# Designing a nanobody against a Flavobacterium META domain-containing protein

The target, a META domain-containing protein from Flavobacterium: MKRLAFFILIITFLISCSGTKEMSKAILTETTWQLKSLNGDAELSGFSKKIPHINFTEDDRVSGNTGCNSFNGAYSNSTNKGTIVFSRMVSTKMYCDGVPESEFLGALNQVNTIKKSKDELIFLDNDKTIMVFVPKE

The starting nanobody binder, numbered sequentially along its chain: QVQLQESGGGLVQAGGSLRLSCAASGSNISDYHVGWYRQAPGKLRELVAAIEDDGDTYYADSVKGRFTISRDNAKNTVYLQMNSLKAEDTAVYYCNAQRLVEDDLYEYWGQGTQVTVSS

Structure prediction before any mutation:
């Protein structure tokens, strides 16, 4: 009697881990995300011509604009840990005077954690907020 | 392999207009970010205007309001309409096309076309 109940509990733990990733990826892919703040700067100094944005796909790809150049890359996320890692980032090589593209791309490279708060997608380096995004209108 | 052919350069009086063309072959130009660059003797090459694959445009401050970039997908051609030309617009103008495919950047340059603005 007691040994059979213990085996059932083990099986249910294994099933629970699979279900949470789909909800997190659905949130990422539901809209294009527009940058609201970068490294604590909500005025987005240097992005006056074009506000950066990022788009996620279900096949683990990202694309968007740095404020000047388009970029592609990959992402990997874990819903149960709230982690995200960006990799294989490549961009077009146009020059836009005064646009801080390397700060934007460098920030994506620093991010390891994500949170969702109502309309905001928050990217962090551990507990430090690095980037905040909102749905692009 | 994409090939880019610029045309429309020449000599023009200050205040005049020119239209540059960048005709593409070997691929659809609508899949590319297309930029017009210029280089005057002794100066670095600079981006003048660009049109993204989604149609968004960029202009350098020095040409904003005077130059217009546009695309004709049926002719597979990108244009630079240059109005109110000034002596400082004198340069060789180059067409550039860039495309991201997964993890790779593909980039192509045209041969250049000379624009000379006389007073």
């Amino acid at each position: 009697m007691k040994r059979l109940a213990f085996f059932i509990l083990i099986i249910t733990f294994l099933i629970s881990c699979s279900g949470t990733k789909e909800m997190s990826k659905a949130i990422l892919t539901e809209t294009t995300w527009q940058l609201k703040s970068l490294n604590g700067d909500a005025e987005l100094s240097g992005f006056s011509k074009k506000i950066p944005h990022i788009n996620f796909t279900e096949d683990d790809r990202v694309s968007g604009n740095t404020g000047c150049n388009s970029f592609n890359g990959a992402y990997s996320n874990s819903t149960n840990k709230g982690t995200i890692v960006f990799s294989r980032m490549v961009s077009t090589k146009m020059y836009c005077d005064g646009v801080p593209e390397s700060e934007f791309l460098g920030a994506l490279n620093q991010v390891n954690t994500i949170k969702k708060s109502k309309d905001e997608l928050i990217f962090l380096d551990n507990d430090k907020t690095i980037m905040v995004f909102v749905p692009k209108e | 392999q994409v090939q880019l052919q610029e045309s429309g350069g020449g000599l023009v009086q200050a205040g005049g207009s020119l239209r540059l063309s960048c005709a593409a072959s070997g691929s659809n130009i609508s899949d590319y970010h297309v930029g017009w660059y210029r280089q005057a003797p002794g100066k670095l090459r600079e981006l003048v205007a660009a049109i993204e694959d989604d149609g968004d445009t960029y202009y350098a401050d020095s040409v904003k309001g005077r130059f217009t970039i546009s695309r004709d997908n049926a002719k597979n051609t990108v244009y630079l309409q240059m109005n109110s030309l000034k002596a400082e617009d004198t340069a060789v103008y180059y067409c550039n096309a860039q495309r991201l495919v997964e993890d790779d950047l593909y980039e192509y340059w045209g041969q250049g076309t000379q624009v000379t603005v006389s007073s």

All structures and binding effects described here are predicted by computer, not measured in a laboratory.

## CDR3 and a position in CDR1

What would you expect from Leu100→Ser in the binder's CDR3? Weaker predicted binding. Leucine nestles against target Ser70, Phe71, Asn72, Val90, Ser91 and Thr92, whereas serine only grazes part of that patch. Binder Ala50 also loses touch with target Met94. The small, polar side chain probably leaves too much space unfilled, and the starting design remains the incumbent, the best so far.

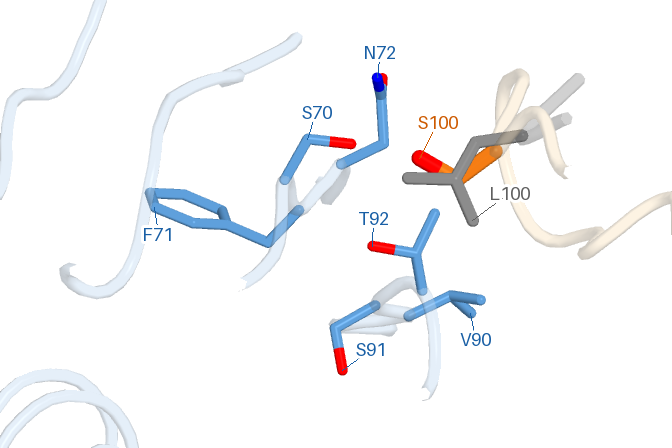
Leu100→Ser beside target Ser70, Phe71, Asn72 and Val90, with the old side chain gray, the new one orange and target residues blue. The close-ups each come from a single predicted structure, whose polar contacts are dashed; some don't hold up in repeat predictions, and the text doesn't count them.

Does Glu102→Asn make the binder less effective? No, it is predicted to be about equally effective. This CDR3 residue hydrogen-bonds to target Arg61 through its backbone, which may explain why the side chain can change. Asparagine keeps that bond and adds another from its backbone to target Asn72, but the incumbent stays.

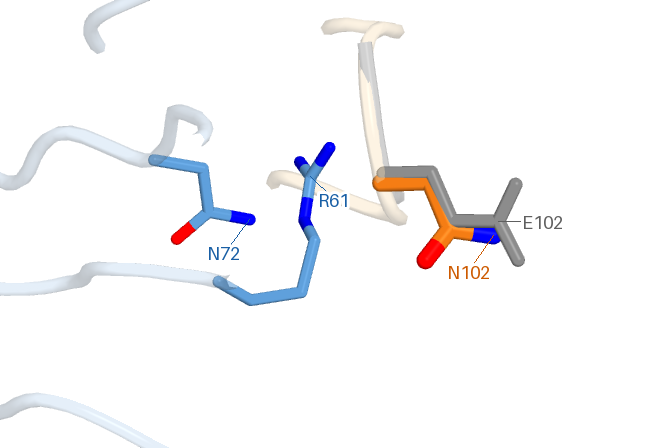
Glu102→Asn with target Arg61 and Asn72.

How is binding affected by Leu100→Asn? Negatively, in the prediction. Asparagine hydrogen-bonds to the backbone of target Ser70 and rests against Asn72, Val90 and Ser91, but gives up Phe71 and Thr92. Binder Gln98 gains contact with target Met94. A polar group of similar size seems a poor replacement for leucine's hydrophobic surface, so leucine is kept.

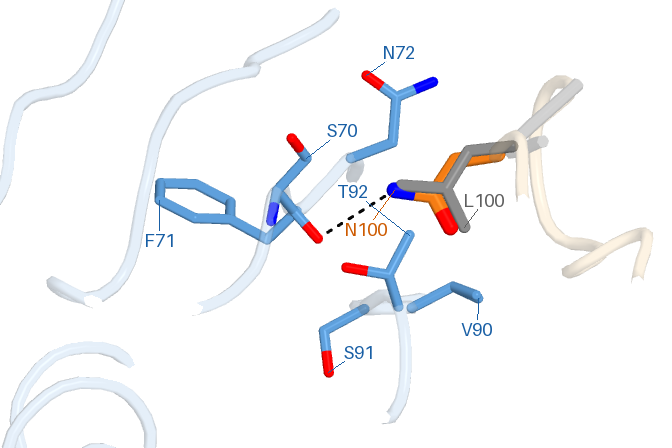
Leu100→Asn with target Ser70, Asn72, Val90 and Ser91.

What is the verdict on Leu105→Pro? Strongly detrimental, as modelled, and it is dropped. Leu105 in CDR3 lies against target Thr92 and Lys93. With proline, the binder cannot be placed reliably on the target, so the new contacts are unknown. Proline restricts the backbone and may distort the loop.

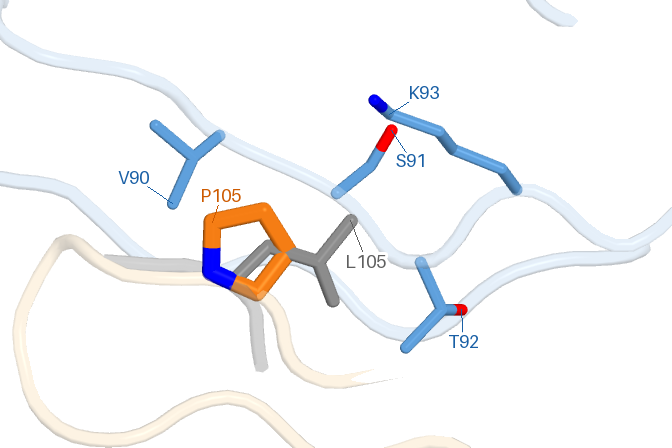
Leu105→Pro near target Val90, Ser91, Thr92 and Lys93.

What should we expect from Val34→Ile in CDR1? Roughly unchanged predicted binding. Neither side chain makes lasting contact with the target. Binder Gln98 gains side-by-side contact with target Lys93 while binder His33 loses Met94, and the incumbent stands.

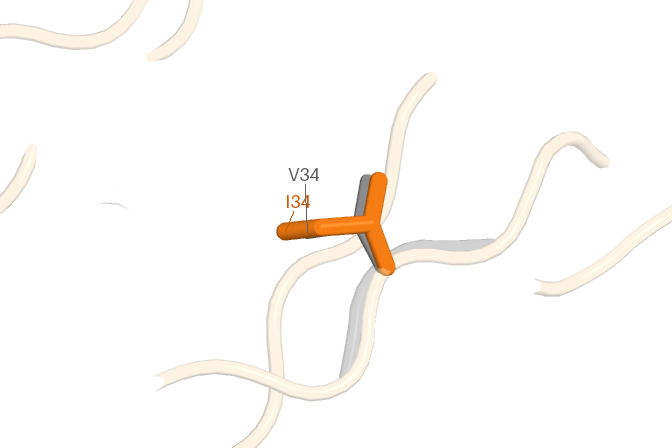
Val34→Ile, with no target residue near enough to draw.

## CDR3 near target Arg61, Arg88 and Lys93

Does Asp103→Glu weaken the binder? No, the two are predicted to perform alike. Both acids form salt bridges with target Arg61 and Arg88, and the longer glutamate also leans on Arg61. Elsewhere, binder Glu102 loses its backbone bond to Arg61, and binder Lys64 comes near the like-charged target Lys49. The substitution is not kept.

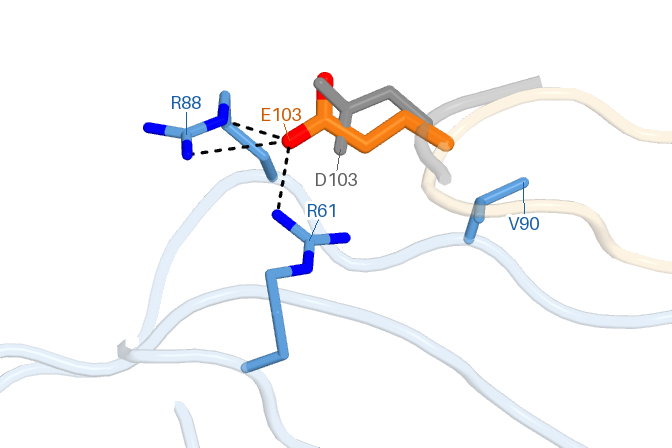
Asp103→Glu with target Arg61 and Arg88.

How does binding respond to Asp103→Phe? Very positively, the prediction says. Aspartate's salt bridges disappear, and the ring settles against target Arg61, Gly73, Ala74 and Arg88. Binder Glu102 trades its backbone bond to Arg61 for a salt bridge.

Arginines can stack against aromatic rings, while glycine and alanine leave room on a strand's surface. That combination plausibly rewards a broad ring more than an exposed charge. This design becomes the incumbent.

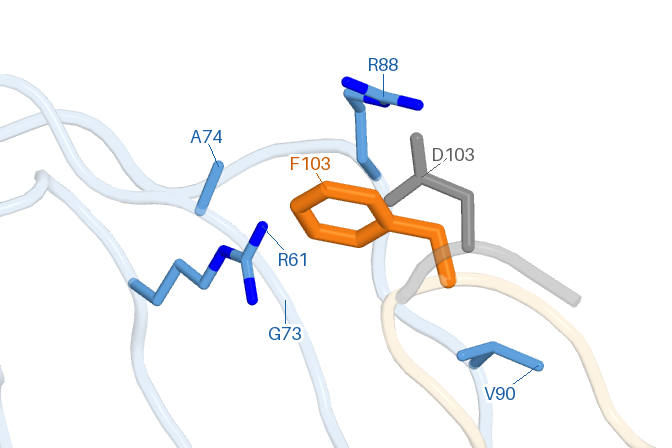
Asp103→Phe with target Arg61, Gly73, Ala74 and Arg88.

And the verdict on Gln98→Tyr? Detrimental, by the computation. Glutamine, near the start of CDR3, touches target Thr92 and Lys93 and hydrogen-bonds to the Lys93 backbone. Tyrosine keeps the touching surfaces and reaches Met94, but forfeits the bond. That bond appears to be worth more than the extra bulk, and glutamine stays.

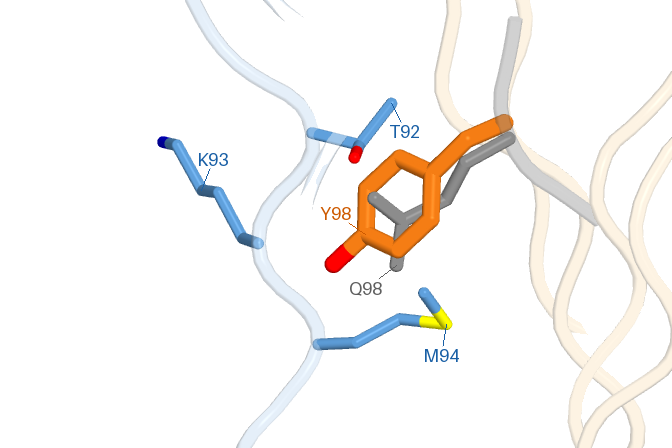
Gln98→Tyr with target Thr92, Lys93 and Met94.

## CDR2 and target Lys50

What would you expect if Asp56→Thr were applied? About the same predicted binding. The binder's salt bridge to target Lys50 gives way to a hydrogen bond and close contact with the same lysine. A neutral polar partner seems sufficient here, though it does not displace the incumbent.

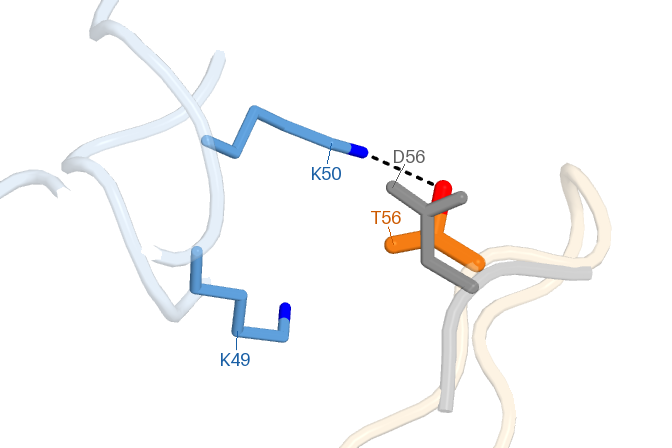
Asp56→Thr with target Lys49 and Lys50.

Does Asp56→Arg make the binder less effective? Yes, it is predicted to be far less effective. Arginine still touches target Lys50, but replaces the salt bridge with a positive charge close to both Lys50 and Lys136. Since threonine is tolerated, repulsion is a likelier cause than the missing bridge alone. Aspartate is retained.

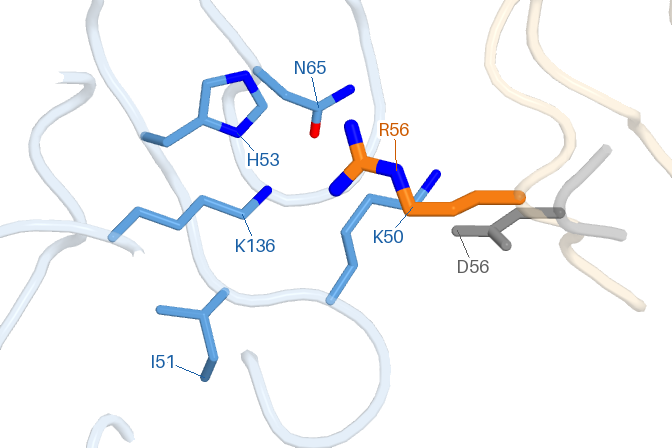
Asp56→Arg with target Lys50, Asn65 and Lys136.

## CDR3 facing the target's strands

How is binding affected by Phe103→Gly? Very negatively, as modelled. Removing the ring removes its contacts with target Arg61, Gly73, Ala74 and Arg88, leaving a backbone hydrogen bond to Asn72. Binder Glu102 also loses its salt bridge to Arg61 and its own bond to Asn72. Glycine probably both empties the site and loosens the loop, so the incumbent holds.

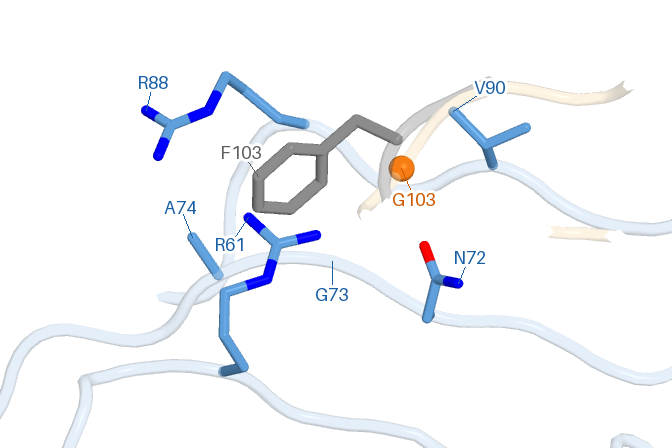
Phe103→Gly with target Arg61, Asn72, Gly73, Ala74 and Arg88.

What is the verdict on Glu102→Leu? Detrimental in the prediction, and it is set aside. Leucine keeps the backbone bond to target Asn72 and touches Arg61, but cannot form glutamate's salt bridge. A new bridge between binder Asp61 and target Lys49 does not rescue it. Asparagine was tolerated before Phe103 arrived, so this position may need polarity, or its charge may matter more now.

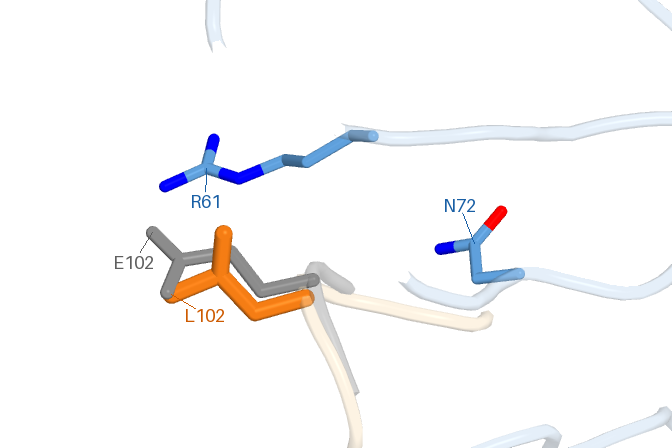
Glu102→Leu with target Arg61 and Asn72.

What should we expect from Phe103→Lys? Much weaker predicted binding. Lysine abandons the ring's contacts and merely brushes target Val90, while binder Glu102 loses its salt bridge to Arg61. A flexible, positive side chain is presumably unwelcome between the target's arginines. Phenylalanine stays.

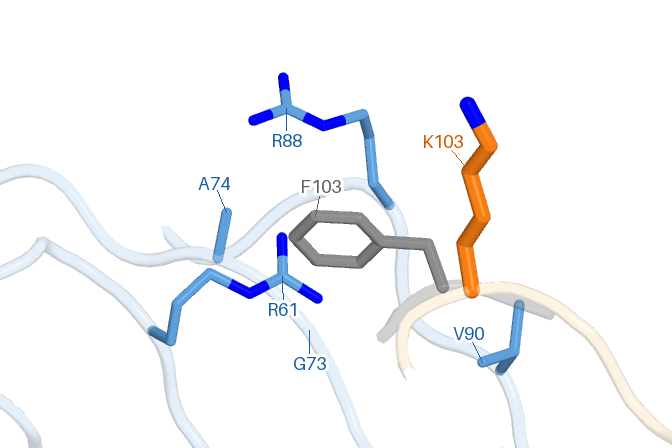
Phe103→Lys with target Arg61, Arg88 and Val90.

Does Phe103→Val leave the binder less effective? Yes, greatly so in the prediction, and it is not kept. Valine only skims target Arg61, Arg88 and Val90, and misses Gly73 and Ala74. Hydrophobicity alone seems insufficient without the ring's reach and flat face.

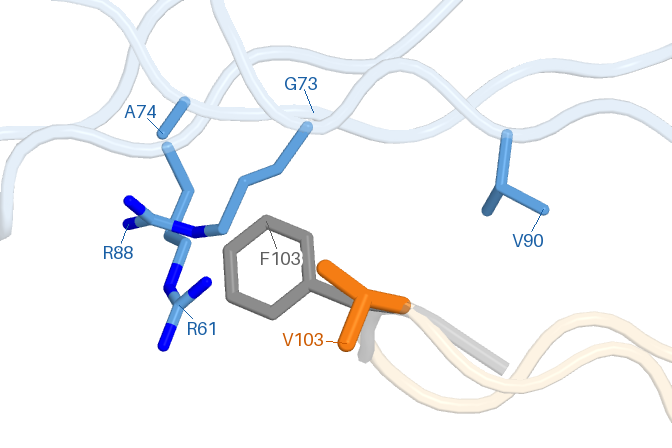
Phe103→Val with target Arg61, Gly73, Ala74, Arg88 and Val90.

## CDR1 and CDR3

How is binding affected by His33→Tyr? Positively, according to the prediction. Histidine in CDR1 hydrogen-bonds to target Ser70 and touches Thr92 and Met94. Tyrosine keeps the latter contacts, adds Asn69 and bonds instead to the backbone of Cys68.

Other binder residues gain too: framework Tyr37 meets target Met94, Glu52 forms a salt bridge with Lys49, and Tyr58 bonds to the Asp97 backbone. The longer side chain may seat this whole face more snugly. This design is the new incumbent.

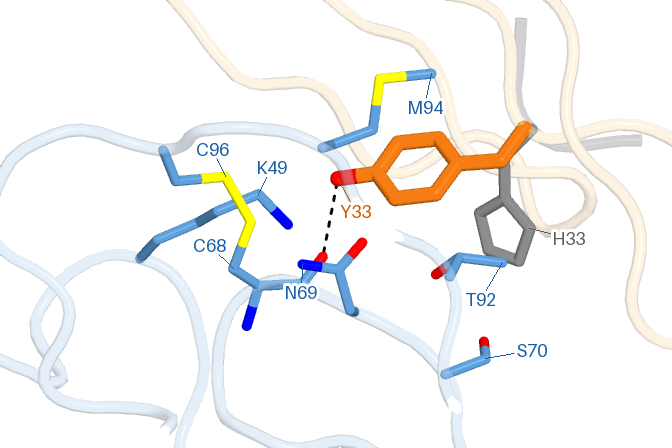
His33→Tyr with target Cys68, Asn69, Ser70, Thr92 and Met94.

And the verdict on Asp104→His? Neutral, as computed. Either CDR3 residue makes only glancing contact with target Val90, so its chemistry probably matters little. The incumbent is unchanged.

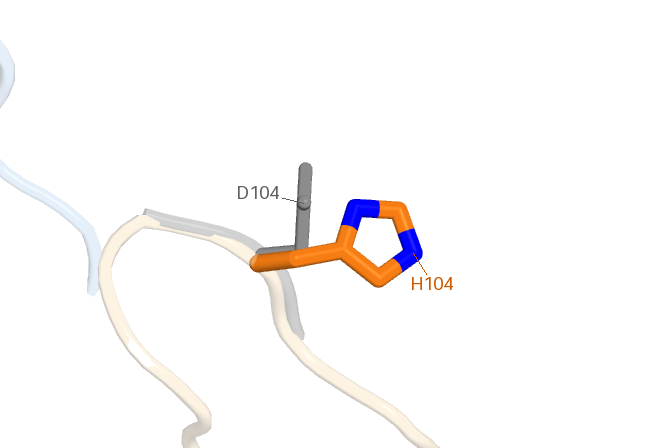
Asp104→His, with no target residue close enough to show.

What would you expect from Leu100→Phe? Weaker predicted binding. The ring touches the same target residues as leucine, from Ser70 to Asn72 and from Val90 to Thr92. Binder Glu52 gains a hydrogen bond to target Ser70 but loses its salt bridge to Lys49. The contacts do not clearly explain the decline, though the larger ring may shift the fit. Leucine is retained.

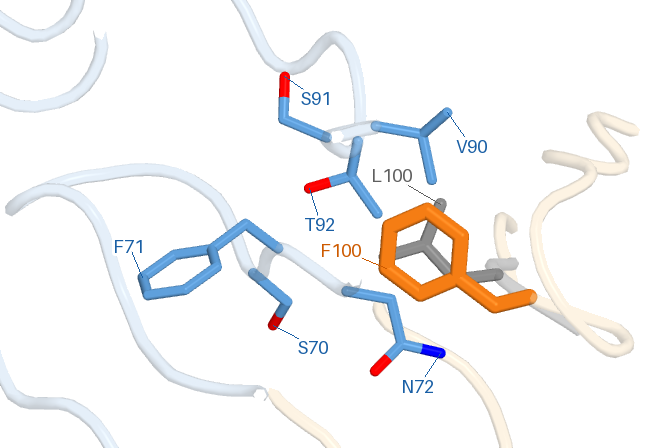
Leu100→Phe with target Ser70, Phe71, Asn72, Val90, Ser91 and Thr92.

Does Phe103→Tyr make the binder less effective? No, it is predicted to do about as well. Tyrosine still lies against target Gly73, Ala74 and Arg88, although contact with Arg61 lapses. The aromatic ring seems to be the important feature, and the incumbent stays.

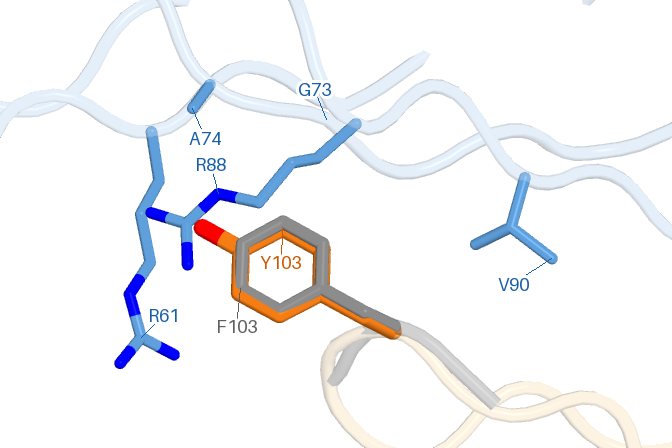
Phe103→Tyr with target Arg61, Gly73, Ala74 and Arg88.

## The whole interface

The best design overall carries His33→Tyr/Asp103→Phe. It is predicted to bind far better than the starting nanobody, with a confidently modelled interface.

Its sequence: QVQLQESGGGLVQAGGSLRLSCAASGSNISDYYVGWYRQAPGKLRELVAAIEDDGDTYYADSVKGRFTISRDNAKNTVYLQMNSLKAEDTAVYYCNAQRLVEFDLYEYWGQGTQVTVSS

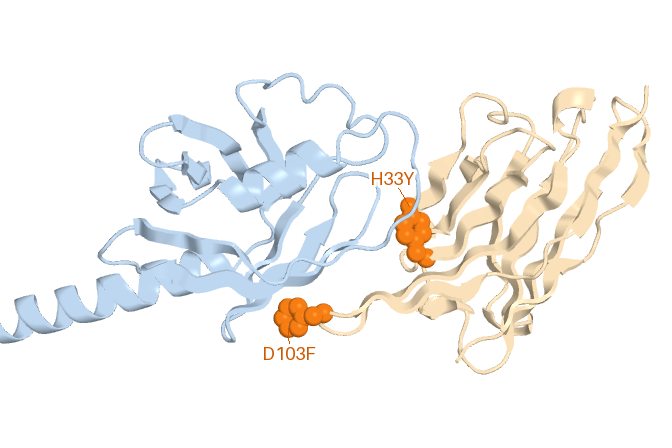
The final complex, with the target pale blue, the binder pale orange and the side chains that differ from the start as orange spheres.

What does this target want from a binder? The predictions favor an aromatic ring at binder position 103, phenylalanine or tyrosine, over target Gly73 and Ala74 and beside Arg88. They favor leucine at 100, ahead of both polar and larger alternatives, and tyrosine at 33, reaching the target's Cys68 backbone. Gln98 and Leu105 hold the target loop at Thr92 and Lys93, while binder Tyr33, Tyr37, Leu47 and Gln98 surround target Met94.

Target Lys49 and Lys50 are best met by an acidic or polar CDR2, here Glu52, Asp54 and Asp56, with threonine acceptable at 56. Binder position 102 appears to prefer a polar residue, although the final model shows only its backbone bond to target Asn72. Positions 34 and 104 tolerate the substitutions tried.

The predictions argue against positive charge at binder positions 56 and 103, small side chains at 100 and 103, leucine at 102, proline at 105, and trading Gln98's hydrogen bond for bulk.